A nanobody against a helical surface of a LysR-family regulator

A helical surface that mixes charged and nonpolar side chains poses an awkward chemical problem. A binder must cover the nonpolar parts closely while leaving each nearby charge either a partner or access to water. Here the surface belonged to a LysR-family transcriptional regulator from Thomasclavelia, and the binder was a 118-residue nanobody. All complexes were modelled, and the binding outcomes drawn from them are predictions, not measurements.

Target sequence: MNIRNLEYFIKVVDTNSFTKAAEELFISQSAISQQIKALEDELCFPLMIRNRKGFELTQAGKYLYIEGKNIIANIKEIENHATCISKNNNKELKKPLEYLALNILK

Starting nanobody: QVQLQESGGGLVQAGGSLRLSCAASGTIADINDNGWYRQAPGKERELVAGIGGPGITFYADSVKSRFTISRDNAKNTVYLQMNSLKPEDTAVYYCAAYDTGPDYYSYWGQGTQVTVSS

Predicted complex (target, then binder):
Amino acid sequence: MNIRNLEYFIKVVDTNSFTKAAEELFISQSAISQQIKALEDELCFPLMIRNRKGFELTQAGKYLYIEGKNIIANIKEIENHATCISKNNNKELKKPLEYLALNILK
Amino acid sequence: QVQLQESGGGLVQAGGSLRLSCAASGTIADINDNGWYRQAPGKERELVAGIGGPGITFYADSVKSRFTISRDNAKNTVYLQMNSLKPEDTAVYYCAAYDTGPDYYSYWGQGTQVTVSS
């Protein structure tokens, strides 16, 4: 799964607008629509249904929207910890205990 | 930083109701997305209800129509109303919150036990 396409999907849902999401991400509306379709093609199921007013999320789309934010947060935390290790910063890692508990419980 | 405190768990008879609360405290006020997760012994943790963005909610099929997630932004508190409880709803319930800042942080409560007896 492409993390960037997941972030695009989340932005469209958060703004409730392909146009506004495209503006905030500095890409065209057609590009963001294509990236979300590519995500749906990779998953083999739809995340949203287009209609006259815009879109509605499928049940899978709602799930991925909620869980997708948590996944991205974990990835960014791992990147931050790896950056700290690479720079030989503080001897103590500052990863929140909540992230460790989440990963352990899975 | 944000701290989450769950309350409202306990022992209840099948068919009964409980209301879980998750109060957020700390220096970050713009928590827009919340979830309630549960984990029964020997099972994987699952998302049972989520709330985020304008009007977006998710419910797992196993709790649909029985559970209702809601948020009181003035109190920075998220609720899970659990009705028509069944023994299979027995689990530790965890509140999660998602920071809308430039860094994507998730925050988790310590969990509250819900036990449904027959």

Residues are numbered sequentially along each chain, not by an antibody scheme. At the start, the binder's framework residue Tyr37 hydrogen-bonded to target Glu67, and its Leu47 lay against target Tyr63, Ile66 and Glu67, with all three CDR loops adding contacts. Each trial mutated the best binder so far, called the reference.

The first trial made Tyr98Glu/Tyr105His in CDR3. Tyr98 had rested on target Lys69 and Asn70, while Tyr105 grazed target Ala73. The mutant was predicted to underperform the reference and was dropped. Glu98 kept only the Lys69 contact, and His105 remained peripheral. Losing a broad ring may have been the cost, although the mutations were not separated.

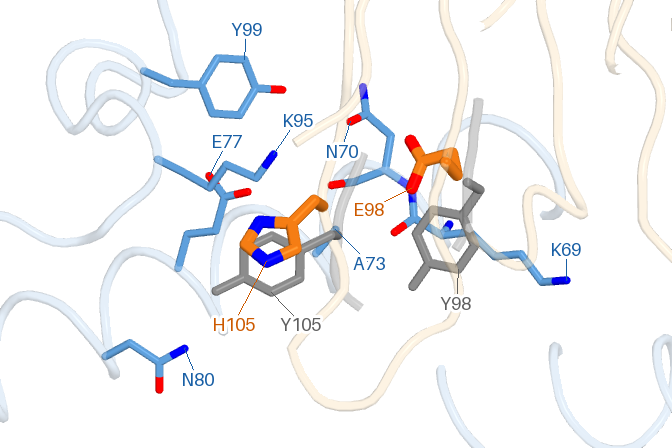
Tyr98Glu/Tyr105His near target Lys69, Asn70 and Ala73, with old side chains gray, new ones orange and target residues blue. Only one of the repeated predictions is pictured each time, with dashes for its possible hydrogen bonds; the text follows the consensus of the predictions, so the two can differ.

Tyr59Trp altered a CDR2 residue whose backbone hydrogen-bonded to target Gln59. It was a setback for predicted binding and was discarded. The backbone bond survived, so the contacts did not explain the loss.

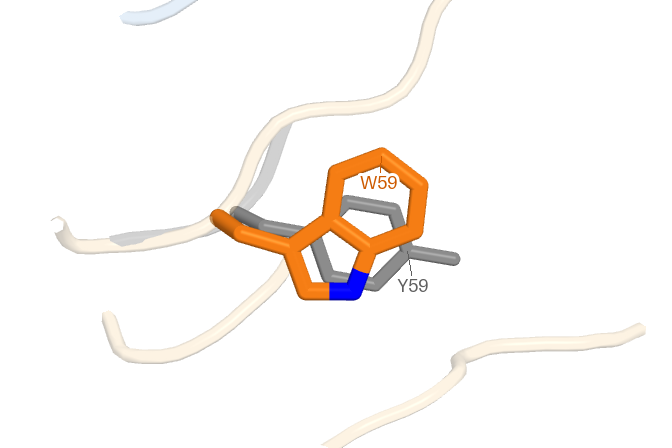
Tyr59Trp, with no target residue close enough to be drawn.

Ile56Leu rearranged a CDR2 side chain that lay against target Leu57 and Tyr65. It hindered modelled binding and was not kept. Leucine retained those neighbors and also reached target Lys62, so the contacts offered no clear cause. Isoleucine's branching close to the backbone may have suited the loop better.

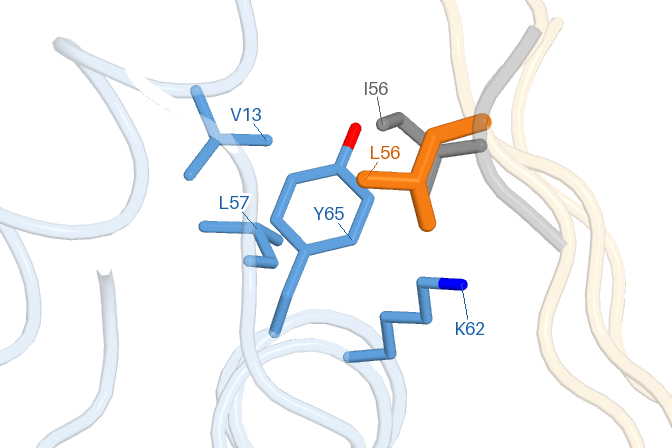
Ile56Leu beside target Val13, Leu57, Lys62 and Tyr65.

Pro54Asn replaced a CDR2 proline that just brushed target Asp14. Affinity was expected to hold steady, and the reference stood. Asn54 formed a hydrogen bond to the backbone of target Val13, which perhaps only repaid the loss of bonds to water and of proline's rigidity.

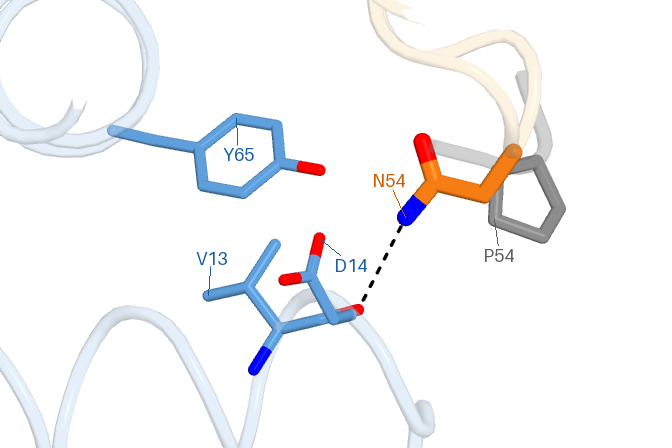
Pro54Asn near target Val13, Asp14 and Tyr65.

Ile51Val shortened a CDR2 residue in faint contact with target Ile66. In the predictions this binder performed like the reference, which was retained. Valine touched Ile66 just as lightly, suggesting that the missing carbon had done little at the interface.

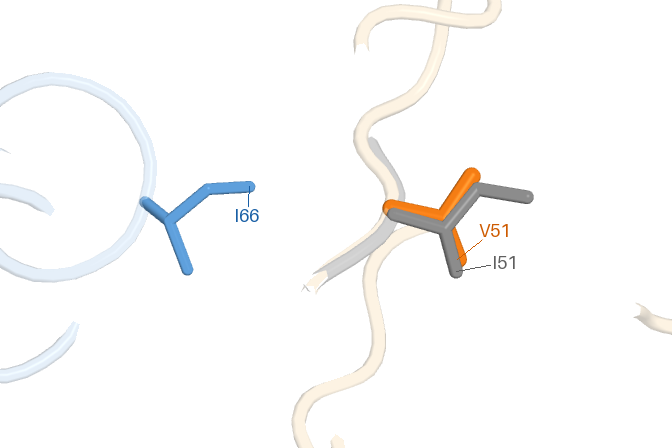
Ile51Val near target Ile66.

Gly50Arg put a long, charged side chain on a CDR2 glycine that also skimmed target Ile66. It was a severe setback for computed binding and was rejected. No reliable binding geometry emerged, probably because there was too little room for the side chain.

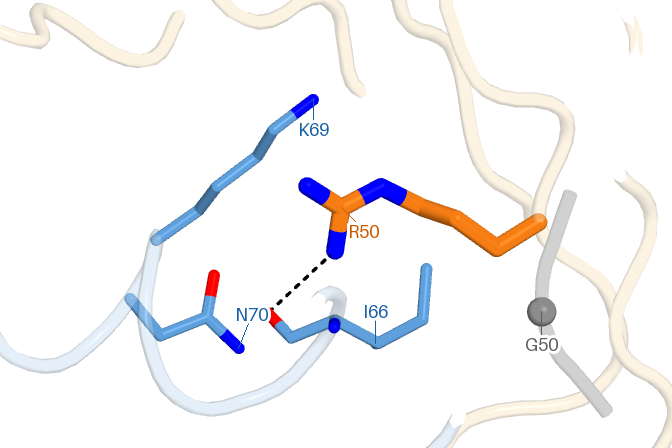
Gly50Arg with target Ile66, Lys69 and Asn70.

Tyr59His/Ser106Arg combined a change at the backbone contact with target Gln59 and one in CDR3, where Ser106 scarcely met target Asn70, Ala73 and Asn74. The pair helped predicted binding and became the reference. His59 kept the backbone bond, and binder Asp61 gained a hydrogen bond to Gln59. Arg106 lay over Ala73, hydrogen-bonded to Asn74 and to the side chain and backbone of Asn70, and formed a salt bridge with target Glu77. Arginine's reach and hydrogen-bond donors plausibly suited this polar stretch, but neither mutation was tested alone.

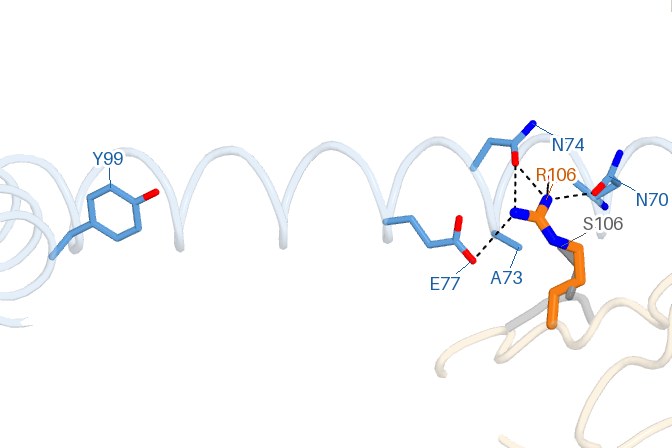
Ser106Arg among target Asn70, Ala73, Asn74 and Glu77.

Tyr104Lys/Arg106Gln replaced that arginine along with a CDR3 tyrosine spread across target Lys69, Ile72, Ala73 and Lys76. Affinity was expected to fall, and the pair was set aside. Lys104 touched only the like-charged Lys76, Gln106 retained only a hydrogen bond to Asn70, and binder Tyr98 lost contact with Lys69. Charge repulsion, reduced packing and the missing salt bridge could each have contributed.

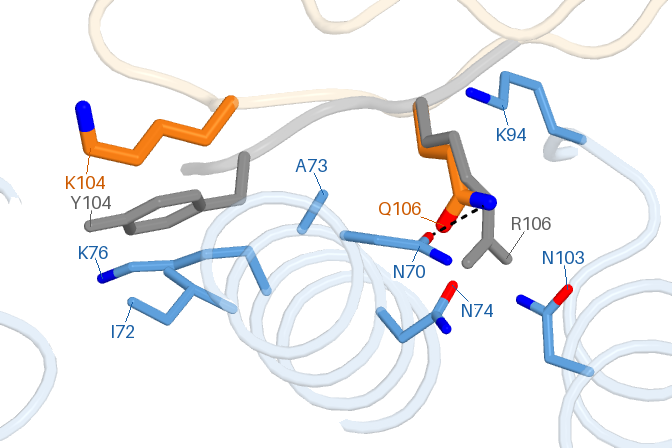
Tyr104Lys/Arg106Gln near target Asn70, Ile72, Ala73, Asn74 and Lys76, with the old binder laid onto the new pose.

Gly50Thr/Arg106Tyr changed the glycine beside target Ile66 and the arginine that bridged to target Glu77. The binder was predicted to underperform the reference by a wide margin and was abandoned. The model could not place it with confidence. Since the same had happened with Gly50Arg alone, crowding at position 50 was the likelier cause, though Tyr106 may have added to it.

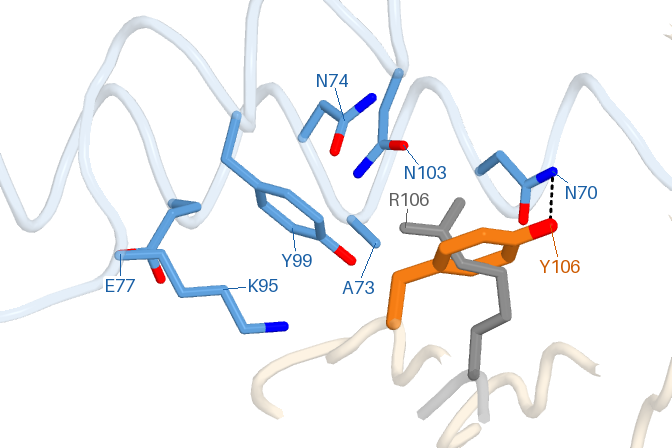
Arg106Tyr near target Asn70, Ala73, Asn74 and Glu77.

Asp103Glu lengthened a CDR3 acid in glancing contact with target Lys76. The change was neutral for predicted binding and was not adopted. Glutamate came into no firmer contact, suggesting that extra length alone could not make a useful ion pair here.

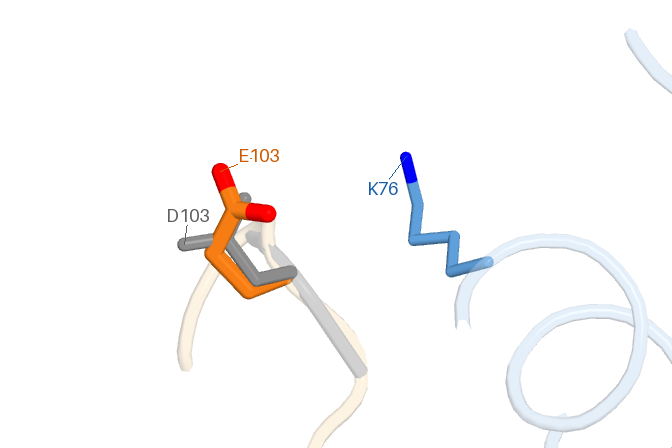
Asp103Glu near target Lys76.

Tyr98Trp/Tyr104Glu altered both the ring on target Lys69 and Asn70 and the ring that stretched from Lys69 to Lys76. The pair left modelled binding about the same, and the reference stayed. Trp98 additionally reached target Ile66, while Glu104 gave up most of the tyrosine's packing but formed a salt bridge with Lys76. Binder Arg106 also adjusted its contacts. Gains and losses may have cancelled.

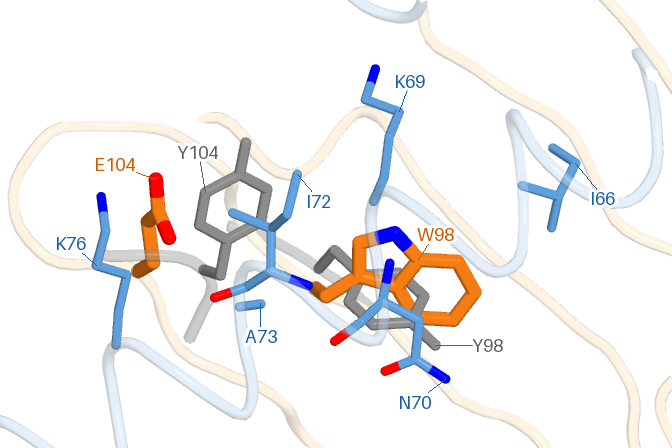
Tyr98Trp/Tyr104Glu with target Ile66, Lys69, Asn70, Ile72, Ala73 and Lys76, the old binder laid onto the new pose.

Tyr98Phe removed just the hydroxyl from the ring on target Lys69 and Asn70. Affinity was expected to rise, and this binder became the reference. Phe98 kept the same neighbors, while in CDR1 Asn32 gained a hydrogen bond to target Asp14, and Asp33 packed against and hydrogen-bonded to target Tyr65. The hydroxyl may have been costly to bury, or its removal may have let the loops settle more closely.

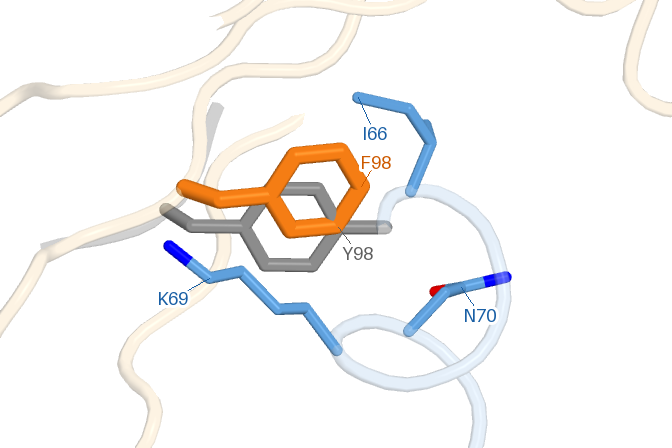
Tyr98Phe beside target Ile66, Lys69 and Asn70.

Asp33Phe/Tyr104Ile changed both CDR1 and CDR3. Besides touching Tyr65, Asp33 had formed a salt bridge with target Lys69 and sat near the like charge of target Asp14. Tyr104 by then covered target Glu7, Ile10, Lys69, Ile72, Ala73 and Lys76. The mutant fell far below the reference in the predictions and was dropped. The binder shifted on the target, Phe33 found no lasting contact, and Ile104 met only Ala73 and Glu77. Bulk at 33, loss of the ring at 104, or both may have displaced it.

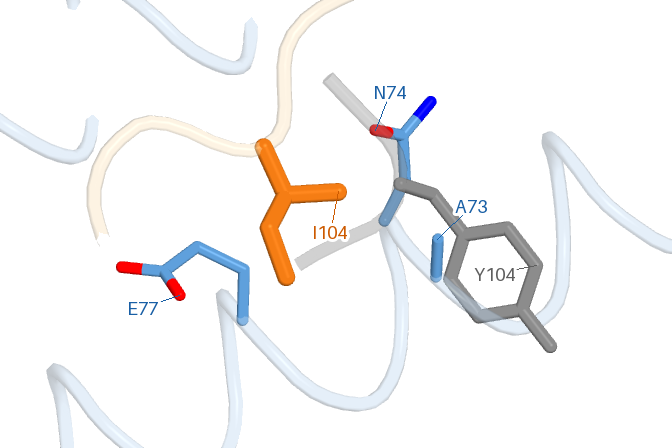
Tyr104Ile near target Ala73, Asn74 and Glu77, with the old binder laid onto the new pose.

Asp103Tyr/Arg106Val replaced the acid at the fringe of target Lys76 and the arginine bonded to target Asn70, Asn74 and Glu77. Together they were neutral for computed binding and were not carried forward. Tyr103 made no consistent contact, and Val106 touched only Ala73. Elsewhere, the recent CDR1 contacts vanished, but binder Tyr37 bonded to Asn70, Pro54 met target Asp14 and Thr100 met target Lys69. These may have compensated, and the arginine's network was apparently not indispensable.

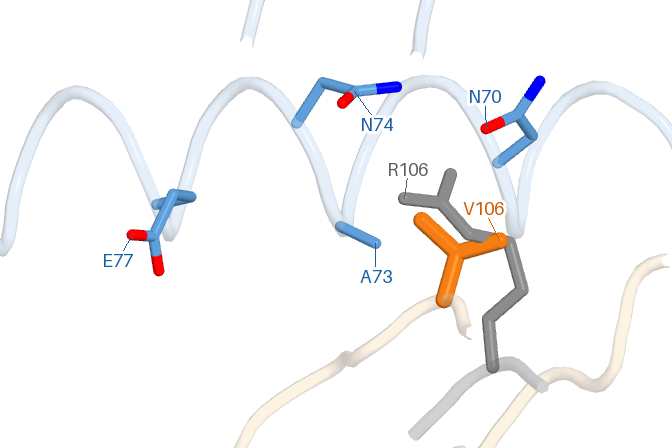
Arg106Val among target Asn70, Ala73, Asn74 and Glu77.

Phe58Trp enlarged a CDR2 ring lying against target Gln59, Lys62 and Tyr63. It made little difference to predicted binding, so phenylalanine remained. Trp58 kept Lys62 and Tyr63 but lost Gln59. The backbone bond from binder His59 to Gln59 gave way to one from binder Gly55 to Lys62, seemingly an even exchange.

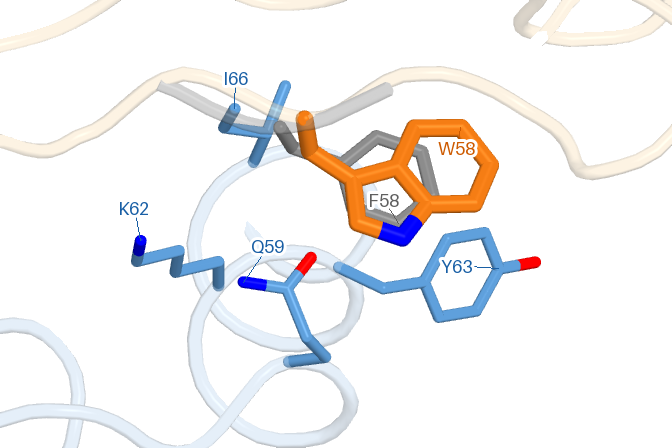
Phe58Trp with target Gln59, Lys62, Tyr63 and Ile66.

Asp33Ala/Gly52Phe changed the acid that lay on target Tyr65, paired with Lys69 and neighbored Asp14, together with a CDR2 glycine that hardly touched target Ile66. Affinity was predicted to rise, and the pair entered the reference. Phe52 nestled against target Val13, Leu57, Lys62, Tyr65 and Ile66, while Ala33 only brushed Tyr65 and Lys69. Binder Asn32, Tyr37 and the Thr57 backbone gained hydrogen bonds to target Lys69, Asn70 and Lys62, respectively, as binder residues 58 and 59 lost contact with Gln59. Covering a largely nonpolar patch probably helped, and relief of repulsion from Asp14 may have offset the lost salt bridge, but neither effect was isolated.

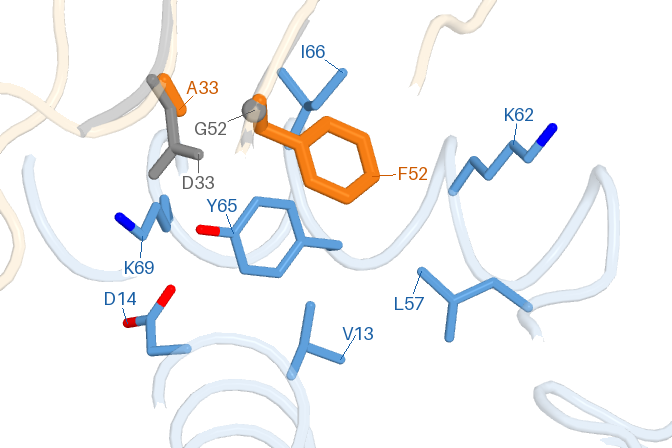
Asp33Ala/Gly52Phe among target Val13, Asp14, Leu57, Lys62, Tyr65, Ile66 and Lys69.

This binder was the best overall, carrying Asp33Ala/Gly52Phe/Tyr59His/Tyr98Phe/Ser106Arg. It was predicted to bind far better than the starting nanobody, with a confidently modelled interface.

Final nanobody: QVQLQESGGGLVQAGGSLRLSCAASGTIADINANGWYRQAPGKERELVAGIFGPGITFHADSVKSRFTISRDNAKNTVYLQMNSLKPEDTAVYYCAAFDTGPDYYRYWGQGTQVTVSS

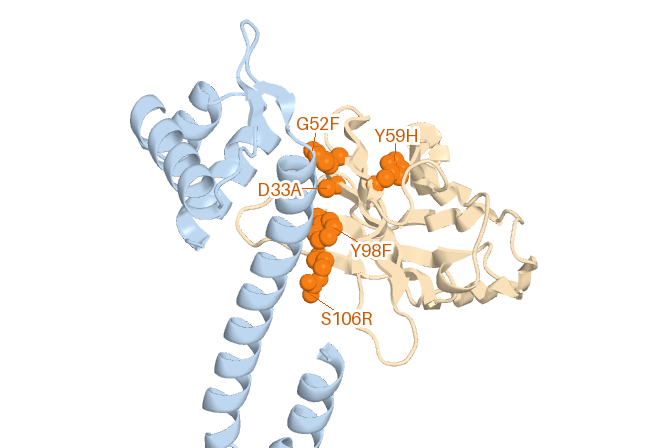
The whole final complex, with the target pale blue, the binder pale orange and side chains that differ from the start as orange spheres.

Against this target, the predictions favored aromatic rings laid over nonpolar residues and the hydrocarbon stems of lysines. Binder Phe52 covered the patch around target Val13, Leu57 and Tyr65, Phe58 lay on Lys62 and Tyr63, Phe98 on Ile66, Lys69 and Asn70, and Tyr104 around Ile72, Ala73 and Lys76. Of these, only Phe98 had its benefit shown by a single mutation. Binder Leu47 supplied further packing, and Asn32 and Tyr37 supplied polar partners for target Asp14, Lys69, Glu67 and Asn70. Arginine at binder position 106 matched the target's Asn70, Asn74 and Glu77, although valine was tolerated in one combination.

The predictions also favored keeping glycine at binder position 50 and isoleucine at 56, and avoiding tryptophan at 59. More tentatively, since the evidence came from paired mutations, they favored a small side chain at 33 and disfavored glutamate at 98 and lysine or isoleucine at 104. The changes tried at 51, 54 and 103, which began with only faint contacts, brought no predicted gain.